Q: The target is the divalent-cation tolerance protein CutA: MNDFNHVLIMVTAADNEEARLIAKVLLEQKKAACVSIMDGMNSSYWWKGGIENATESLLMVKTQAGLLGVVVETVREIHSYDNPEIIALPVIGGSEAYFEWLDESLEAKADEPAAP

The starting minibinder is: GEAAVRRAAREGERALRRFLFRRRWSEKLPRILARYVRQGVMSAEEAASIAESVKRRVEEARREAIRRMRELYEATRDPNLRRLALRGIRIASQ

In silico complex, binder last:
Amino acid sequence: MNDFNHVLIMVTAADNEEARLIAKVLLEQKKAACVSIMDGMNSSYWWKGGIENATESLLMVKTQAGLLGVVVETVREIHSYDNPEIIALPVIGGSEAYFEWLDESLEAKADEPAAP
Amino acid sequence: GEAAVRRAAREGERALRRFLFRRRWSEKLPRILARYVRQGVMSAEEAASIAESVKRRVEEARREAIRRMRELYEATRDPNLRRLALRGIRIASQ
Repeated sequence: MNDFNHVLIMVTAADNEEARLIAKVLLEQKKAACVSIMDGMNSSYWWKGGIENATESLLMVKTQAGLLGVVVETVREIHSYDNPEIIALPVIGGSEAYFEWLDESLEAKADEPAAP
Repeated sequence: GEAAVRRAAREGERALRRFLFRRRWSEKLPRILARYVRQGVMSAEEAASIAESVKRRVEEARREAIRRMRELYEATRDPNLRRLALRGIRIASQ
């Protein structure tokens, strides 16, 4: 067992449309409490012996560490790339009130109150 | 010169690759979206809007791939590169 209860999952999507679909599905299925999308990210990478560039979107998925596996599975199902970038970082601390909200949001059923 | 031809070839291959990714995505999404509608993840109207947007982006990528491959064809007299360009146009037109 790792010592962290929460993770930040970084997902690179081909564009904003794909990012919004992924975010919607993760939120509706209670696999993430919050998803932030940063559009217009410039990616530089090695491809066939040269450096290529693309404009992509970044998702920052905030969820419980125990949901990492289902988040990865869901993202891979939706994603346009065969090998999408999905990288999880442990949340080592932060606002206790925020984490309480996060956990309550994911434990609530469809008819439970949501955070403000 | 040769640098311009190599640049046109790389741009054409990149554009074709992006079209093929978007077309593949557009082909797999209908079953996924239908499942999400059944599960209450989204409405039928939302799923239709997503499908329409994806279709529009596939057409944009198709046009760009065809344009870049035509540019390659015009940039060279090398019969192998011209054959590659015509094959790329045929693929993108499907």

A: All structures and changes in binding here are computed predictions, not measurements.

Q: In the binder, V41 rests against the target's V25, E28 and Q29, and E46 forms a salt bridge with its K24. What do V41A and E46I do?

A: Predicted binding is weaker, with no reliable pose to inspect. Shrinking the valine and removing the charge could each contribute.

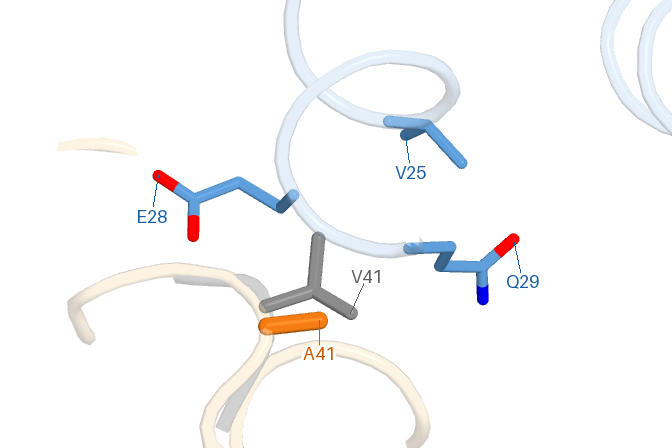
V41A on the earlier design's pose, with the old side chain gray, the new one orange, and target V25, E28 and Q29 blue. Each close-up shows one of several predicted models, with close polar atoms joined by dashes; a bond that most other predictions lack is treated as absent in the text.

Q: Binder R35 pairs with target E77, and S53 hydrogen-bonds to target E17. How about R35H and S53N, with V41N in the loop?

A: Modelled binding is far weaker, and the binder's placement is uncertain. Histidine, mostly uncharged, may pair poorly with glutamate, and polar asparagine may not replace valine's packing.

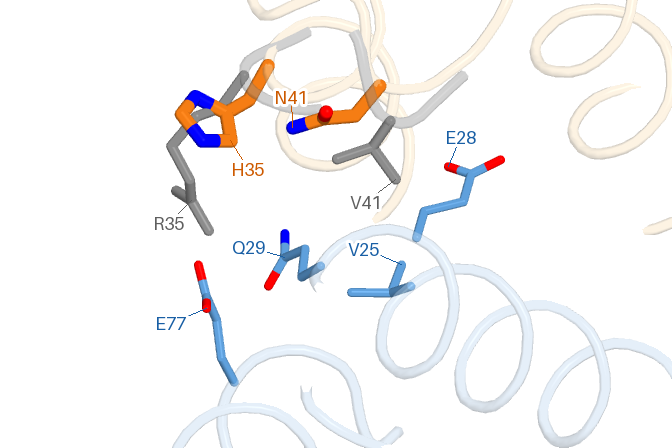
V41N and R35H beside target V25, E28, Q29 and E77.

Q: What if R35E comes with R18K and L29V? R18 hydrogen-bonds to the backbone of target N53, and L29 leans on target L21.

A: This mutant is expected to bind far more weakly. No dependable structure emerges, but one suspect is repulsion between the new glutamate and target E77.

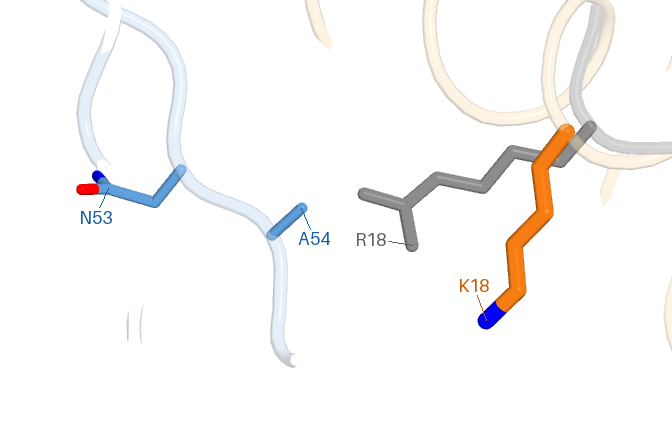
R18K near target N53 and A54.

Q: And R14K, F21R and E27K? R14 makes a salt bridge with target E52, while F21 and E27 have no steady partner.

A: Predicted binding is far stronger, so this becomes the current lead. K14 lies against target E52 and hydrogen-bonds to the N53 backbone. R21 reaches target S80 and Y81, binder L33 gains contact with target L21, and K27 stays free. The wider interface probably helps, as may extra positive charge facing an acidic surface, but no single swap can take the credit.

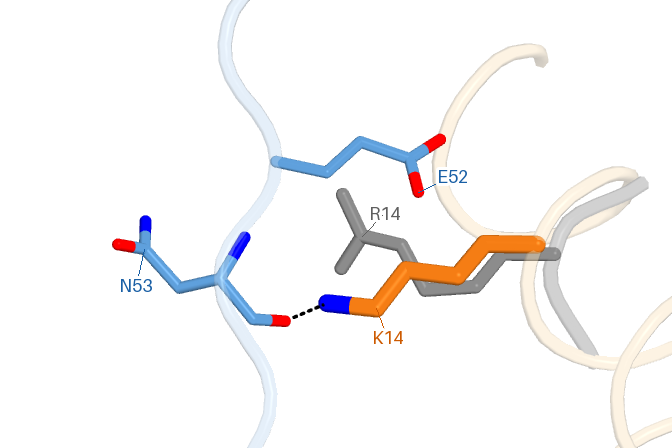
R14K with target E52 and N53.

Q: In this lead, R17 touches target W47 and pairs with target E52. What happens with R17W, plus L33T and S53K at the contacts with target L21 and E17?

A: Binding is computed to be weaker. W17 still touches W47 but loses the salt bridge, T33 lets go of L21, and K53 rests on E17. Binder R10 and K14 pair with target E52 instead, apparently without making up the losses.

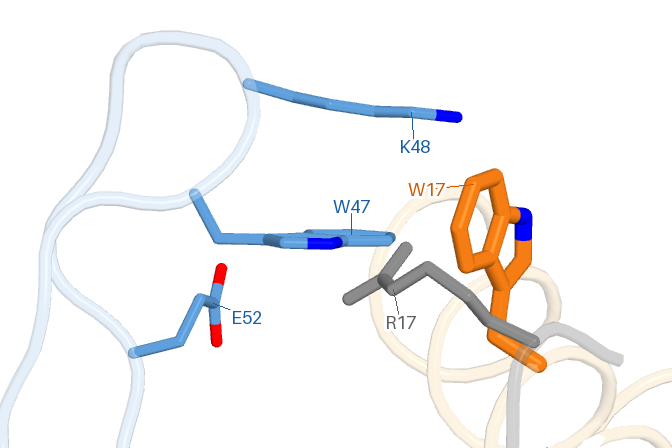
R17W among target W47, K48 and E52.

Q: W25 sits against target E18 and S80 and hydrogen-bonds to the I78 backbone. What about W25V, with K14R restoring arginine beside target E52?

A: The prediction is much weaker binding, with no settled pose. Valine lacks tryptophan's broad ring and hydrogen-bond donor, though the reversal at 14 may also matter.

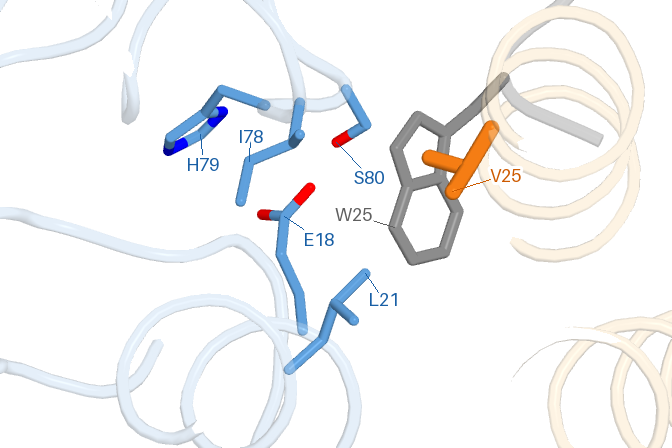
W25V with target E18, L21, I78, H79 and S80.

Q: K28 hydrogen-bonds to the target backbone at E77 and H79. How does K28R fare alongside R17P, at the contact with target W47 and E52?

A: It comes out weaker in the prediction. R28 keeps both backbone bonds, whereas P17 loses its partners. Proline also disrupts helices, making it the likelier cause.

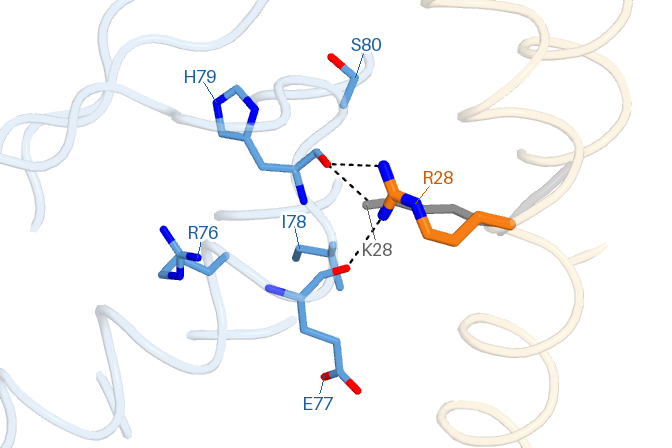
K28R beside target R76 through S80.

Q: Suppose K14Q and K28V replace those backbone-binding lysines, and L29F enlarges a leucine that now only grazes target L21 and I78?

A: Expected binding is far weaker, and the contacts are unresolved. Valine's side chain cannot donate hydrogen bonds, and phenylalanine might crowd the site.

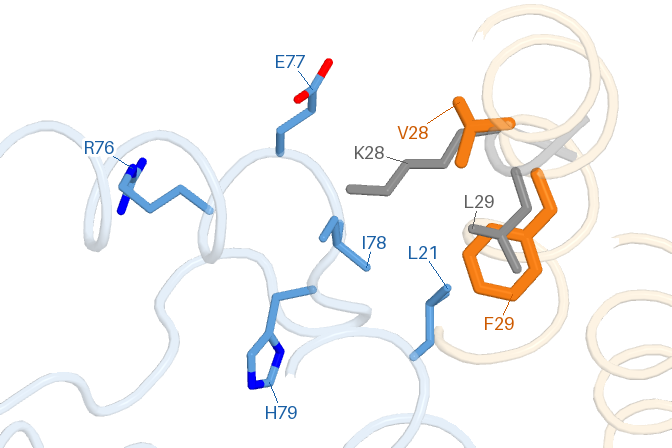
K28V and L29F on the earlier pose, near target L21 and R76 through H79.

Q: Y36 nestles against target V25 and I78. What does Y36V do with K14H and K28V?

A: Computed binding is again far weaker, without a trustworthy pose. Valine may be too short for that hydrophobic patch, but both lysines are gone too.

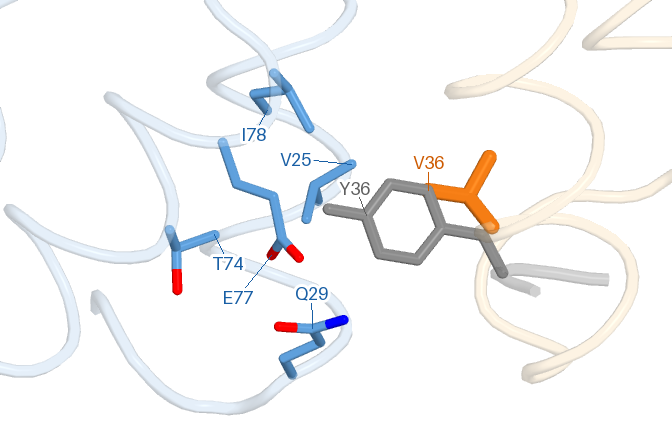
Y36V facing target V25, Q29, T74, E77 and I78.

Q: Binder R24 pairs with target D82, and I50 brushes target E17 and L21. What about R24S and I50L, together with K28I?

A: Much weaker binding is predicted, and the arrangement is unclear. Losing two positive side chains, along with their polar contacts, is a plausible reason.

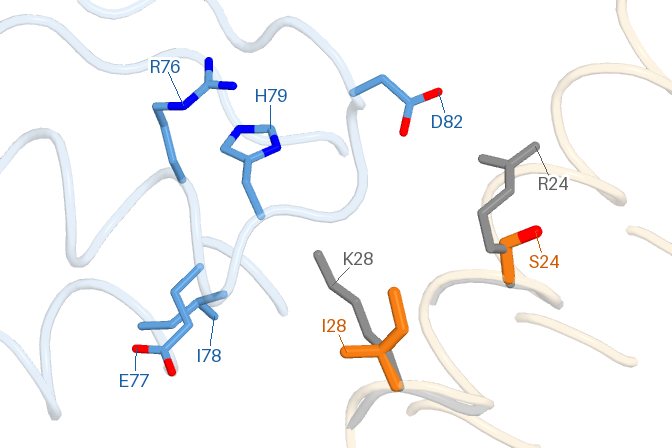
K28I and R24S on the earlier pose, by target R76 through H79 and D82.

Q: What if R17V and L29V put valines at the contact with target W47 and E52 and the light one with target L21 and I78?

A: The mutant is modelled to bind far more weakly. Neither valine holds a contact, and binder K14 and L33 lose theirs, despite some new packing elsewhere. Valine probably lacks the reach, and it suits helices less well.

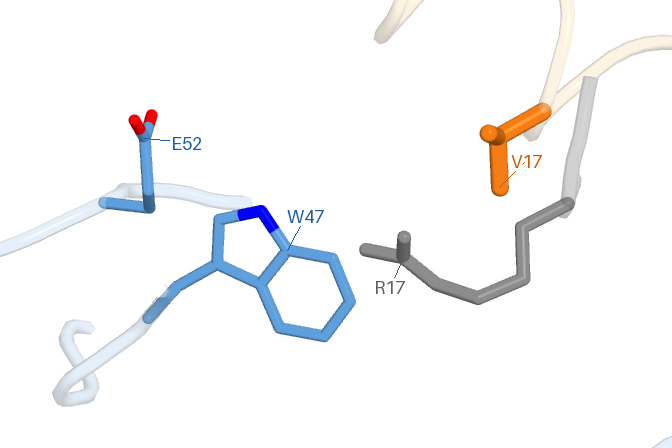
R17V opposite target W47 and E52.

Q: On the second helix, A51 has no steady partner and R57 pairs with target D15. What comes of A51V and R57K?

A: Predicted binding is stronger, and both swaps join the current lead. K57 forms salt bridges with target D15 and E17, while V51 stays off the interface. Lysine may fit better between those acids, although an indirect effect of V51 is possible.

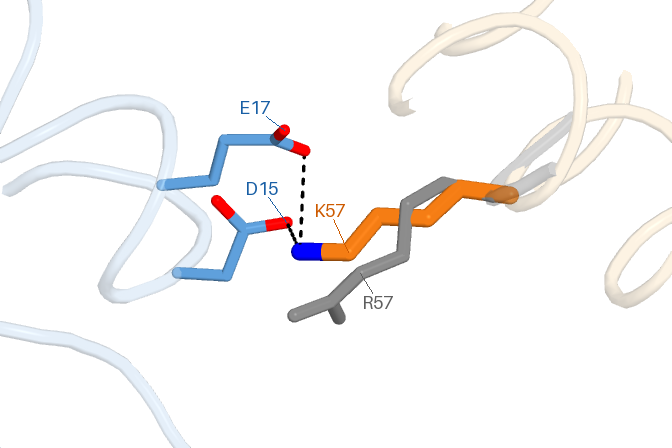
R57K with target D15 and E17.

Q: How about K57H there, with R21G at target S80 and Y81 and V41A at target V25, E28 and Q29?

A: That gives far weaker predicted binding. H57 touches E17 without either salt bridge, G21 loses its contacts, and A41 keeps only Q29. Binder E46 also sits near the like-charged target E28. The costs probably add up.

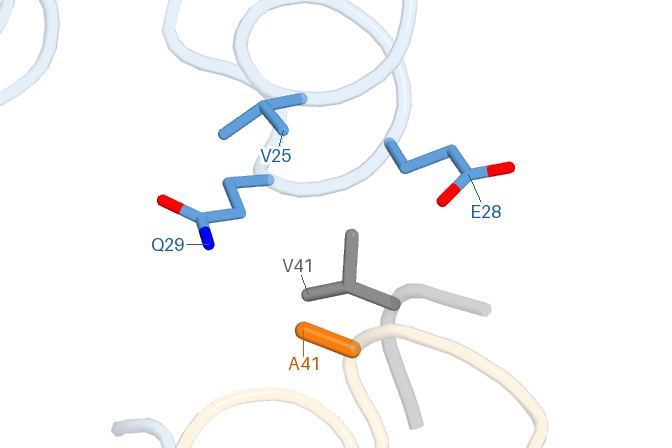
V41A next to target V25, E28 and Q29.

Q: K28N, R35N and E46M neutralize residues that engage the target's backbone, E77 and K24, respectively. What follows?

A: Binding is expected to be much weaker. M46 lies against target K24 and E28, but neither asparagine keeps a contact. Polarity alone seems insufficient at 28 and 35 without length and charge.

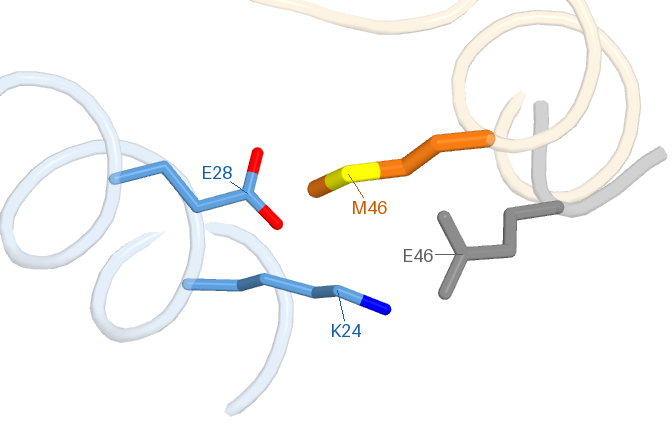
E46M alongside target K24 and E28.

Q: I32 touches target E77, while A9 and E11 make no lasting contact. What about A9Q, E11R and I32L?

A: Predicted binding is essentially unchanged, so the current lead stays. L32 touches target I78 as well as E77, and Q9 and R11 remain free. The added contact brings no evident gain in this combination.

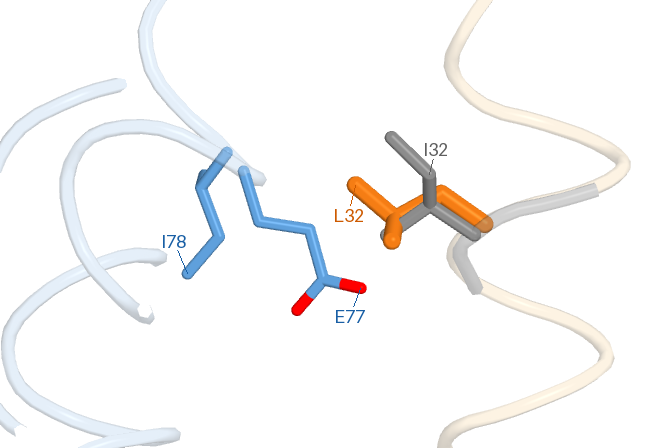
I32L against target E77 and I78.

Q: And R21H with W25Y, changing the arginine on target S80 and Y81 and the tryptophan on target E18, I78 and S80?

A: Modelled binding is weaker. H21 only skims target D82. Y25 keeps the I78 backbone bond and meets target H79 and S80, but leaves E18, and binder K28 loses its backbone bonds. Smaller side chains may seat this target loop less well.

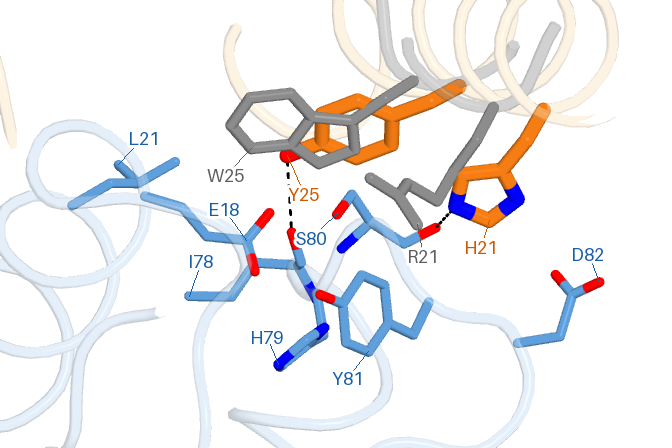
W25Y and R21H near target E18, L21 and I78 through D82.

Q: What if I32L, beside target E77, comes with R18E and R70Q? Neither arginine has a steady partner in the current lead.

A: Stronger binding is predicted, making this the current lead. L32 again touches target E77 and I78, while E18 and Q70 in the binder stay free. Binder E13 gains a salt bridge with target K48, and R21 a hydrogen bond to target S80. Since the earlier I32L mutant shows no gain, the other swaps may help indirectly, but the contacts don't show how.

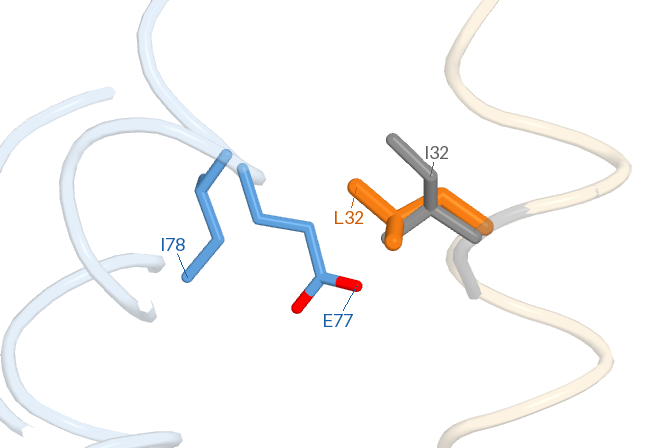
I32L with target E77 and I78.

Q: Which design is best overall?

A: This one, carrying R14K, R18E, F21R, E27K, I32L, A51V, R57K and R70Q. It has a confidently modelled interface and far stronger predicted binding than the start: GEAAVRRAAREGEKALREFLRRRRWSKKLPRLLARYVRQGVMSAEEAASIVESVKRKVEEARREAIRRMQELYEATRDPNLRRLALRGIRIASQ

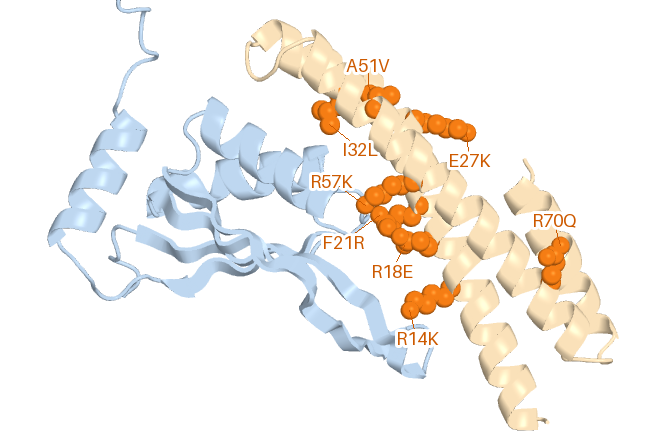
The whole complex, with the target pale blue, the binder pale orange and the changed side chains as orange spheres.

Q: What does this target want from a binder?

A: The predictions favor long, positive side chains facing its acids and exposed backbone. Binder K14 meets target N53, R17 meets W47 and E52, and R21 meets S80 and Y81. Binder K28 and R35 engage the target around E77, and K57 pairs with target D15. The binder's acidic E13 and E46 complement target K48 and K24.

They also favor hydrophobic packing over target L21, V25 and I78, supplied by the binder's aromatic W25 and Y36 and aliphatic L32, L33 and V41.

They disfavor shortening or neutralizing the positive residues at 17, 21, 28 and 35, shrinking those at 25, 36 and 41, and putting proline or glycine in the contacting helix. Because the swaps come in groups, each preference for a single position remains an inference.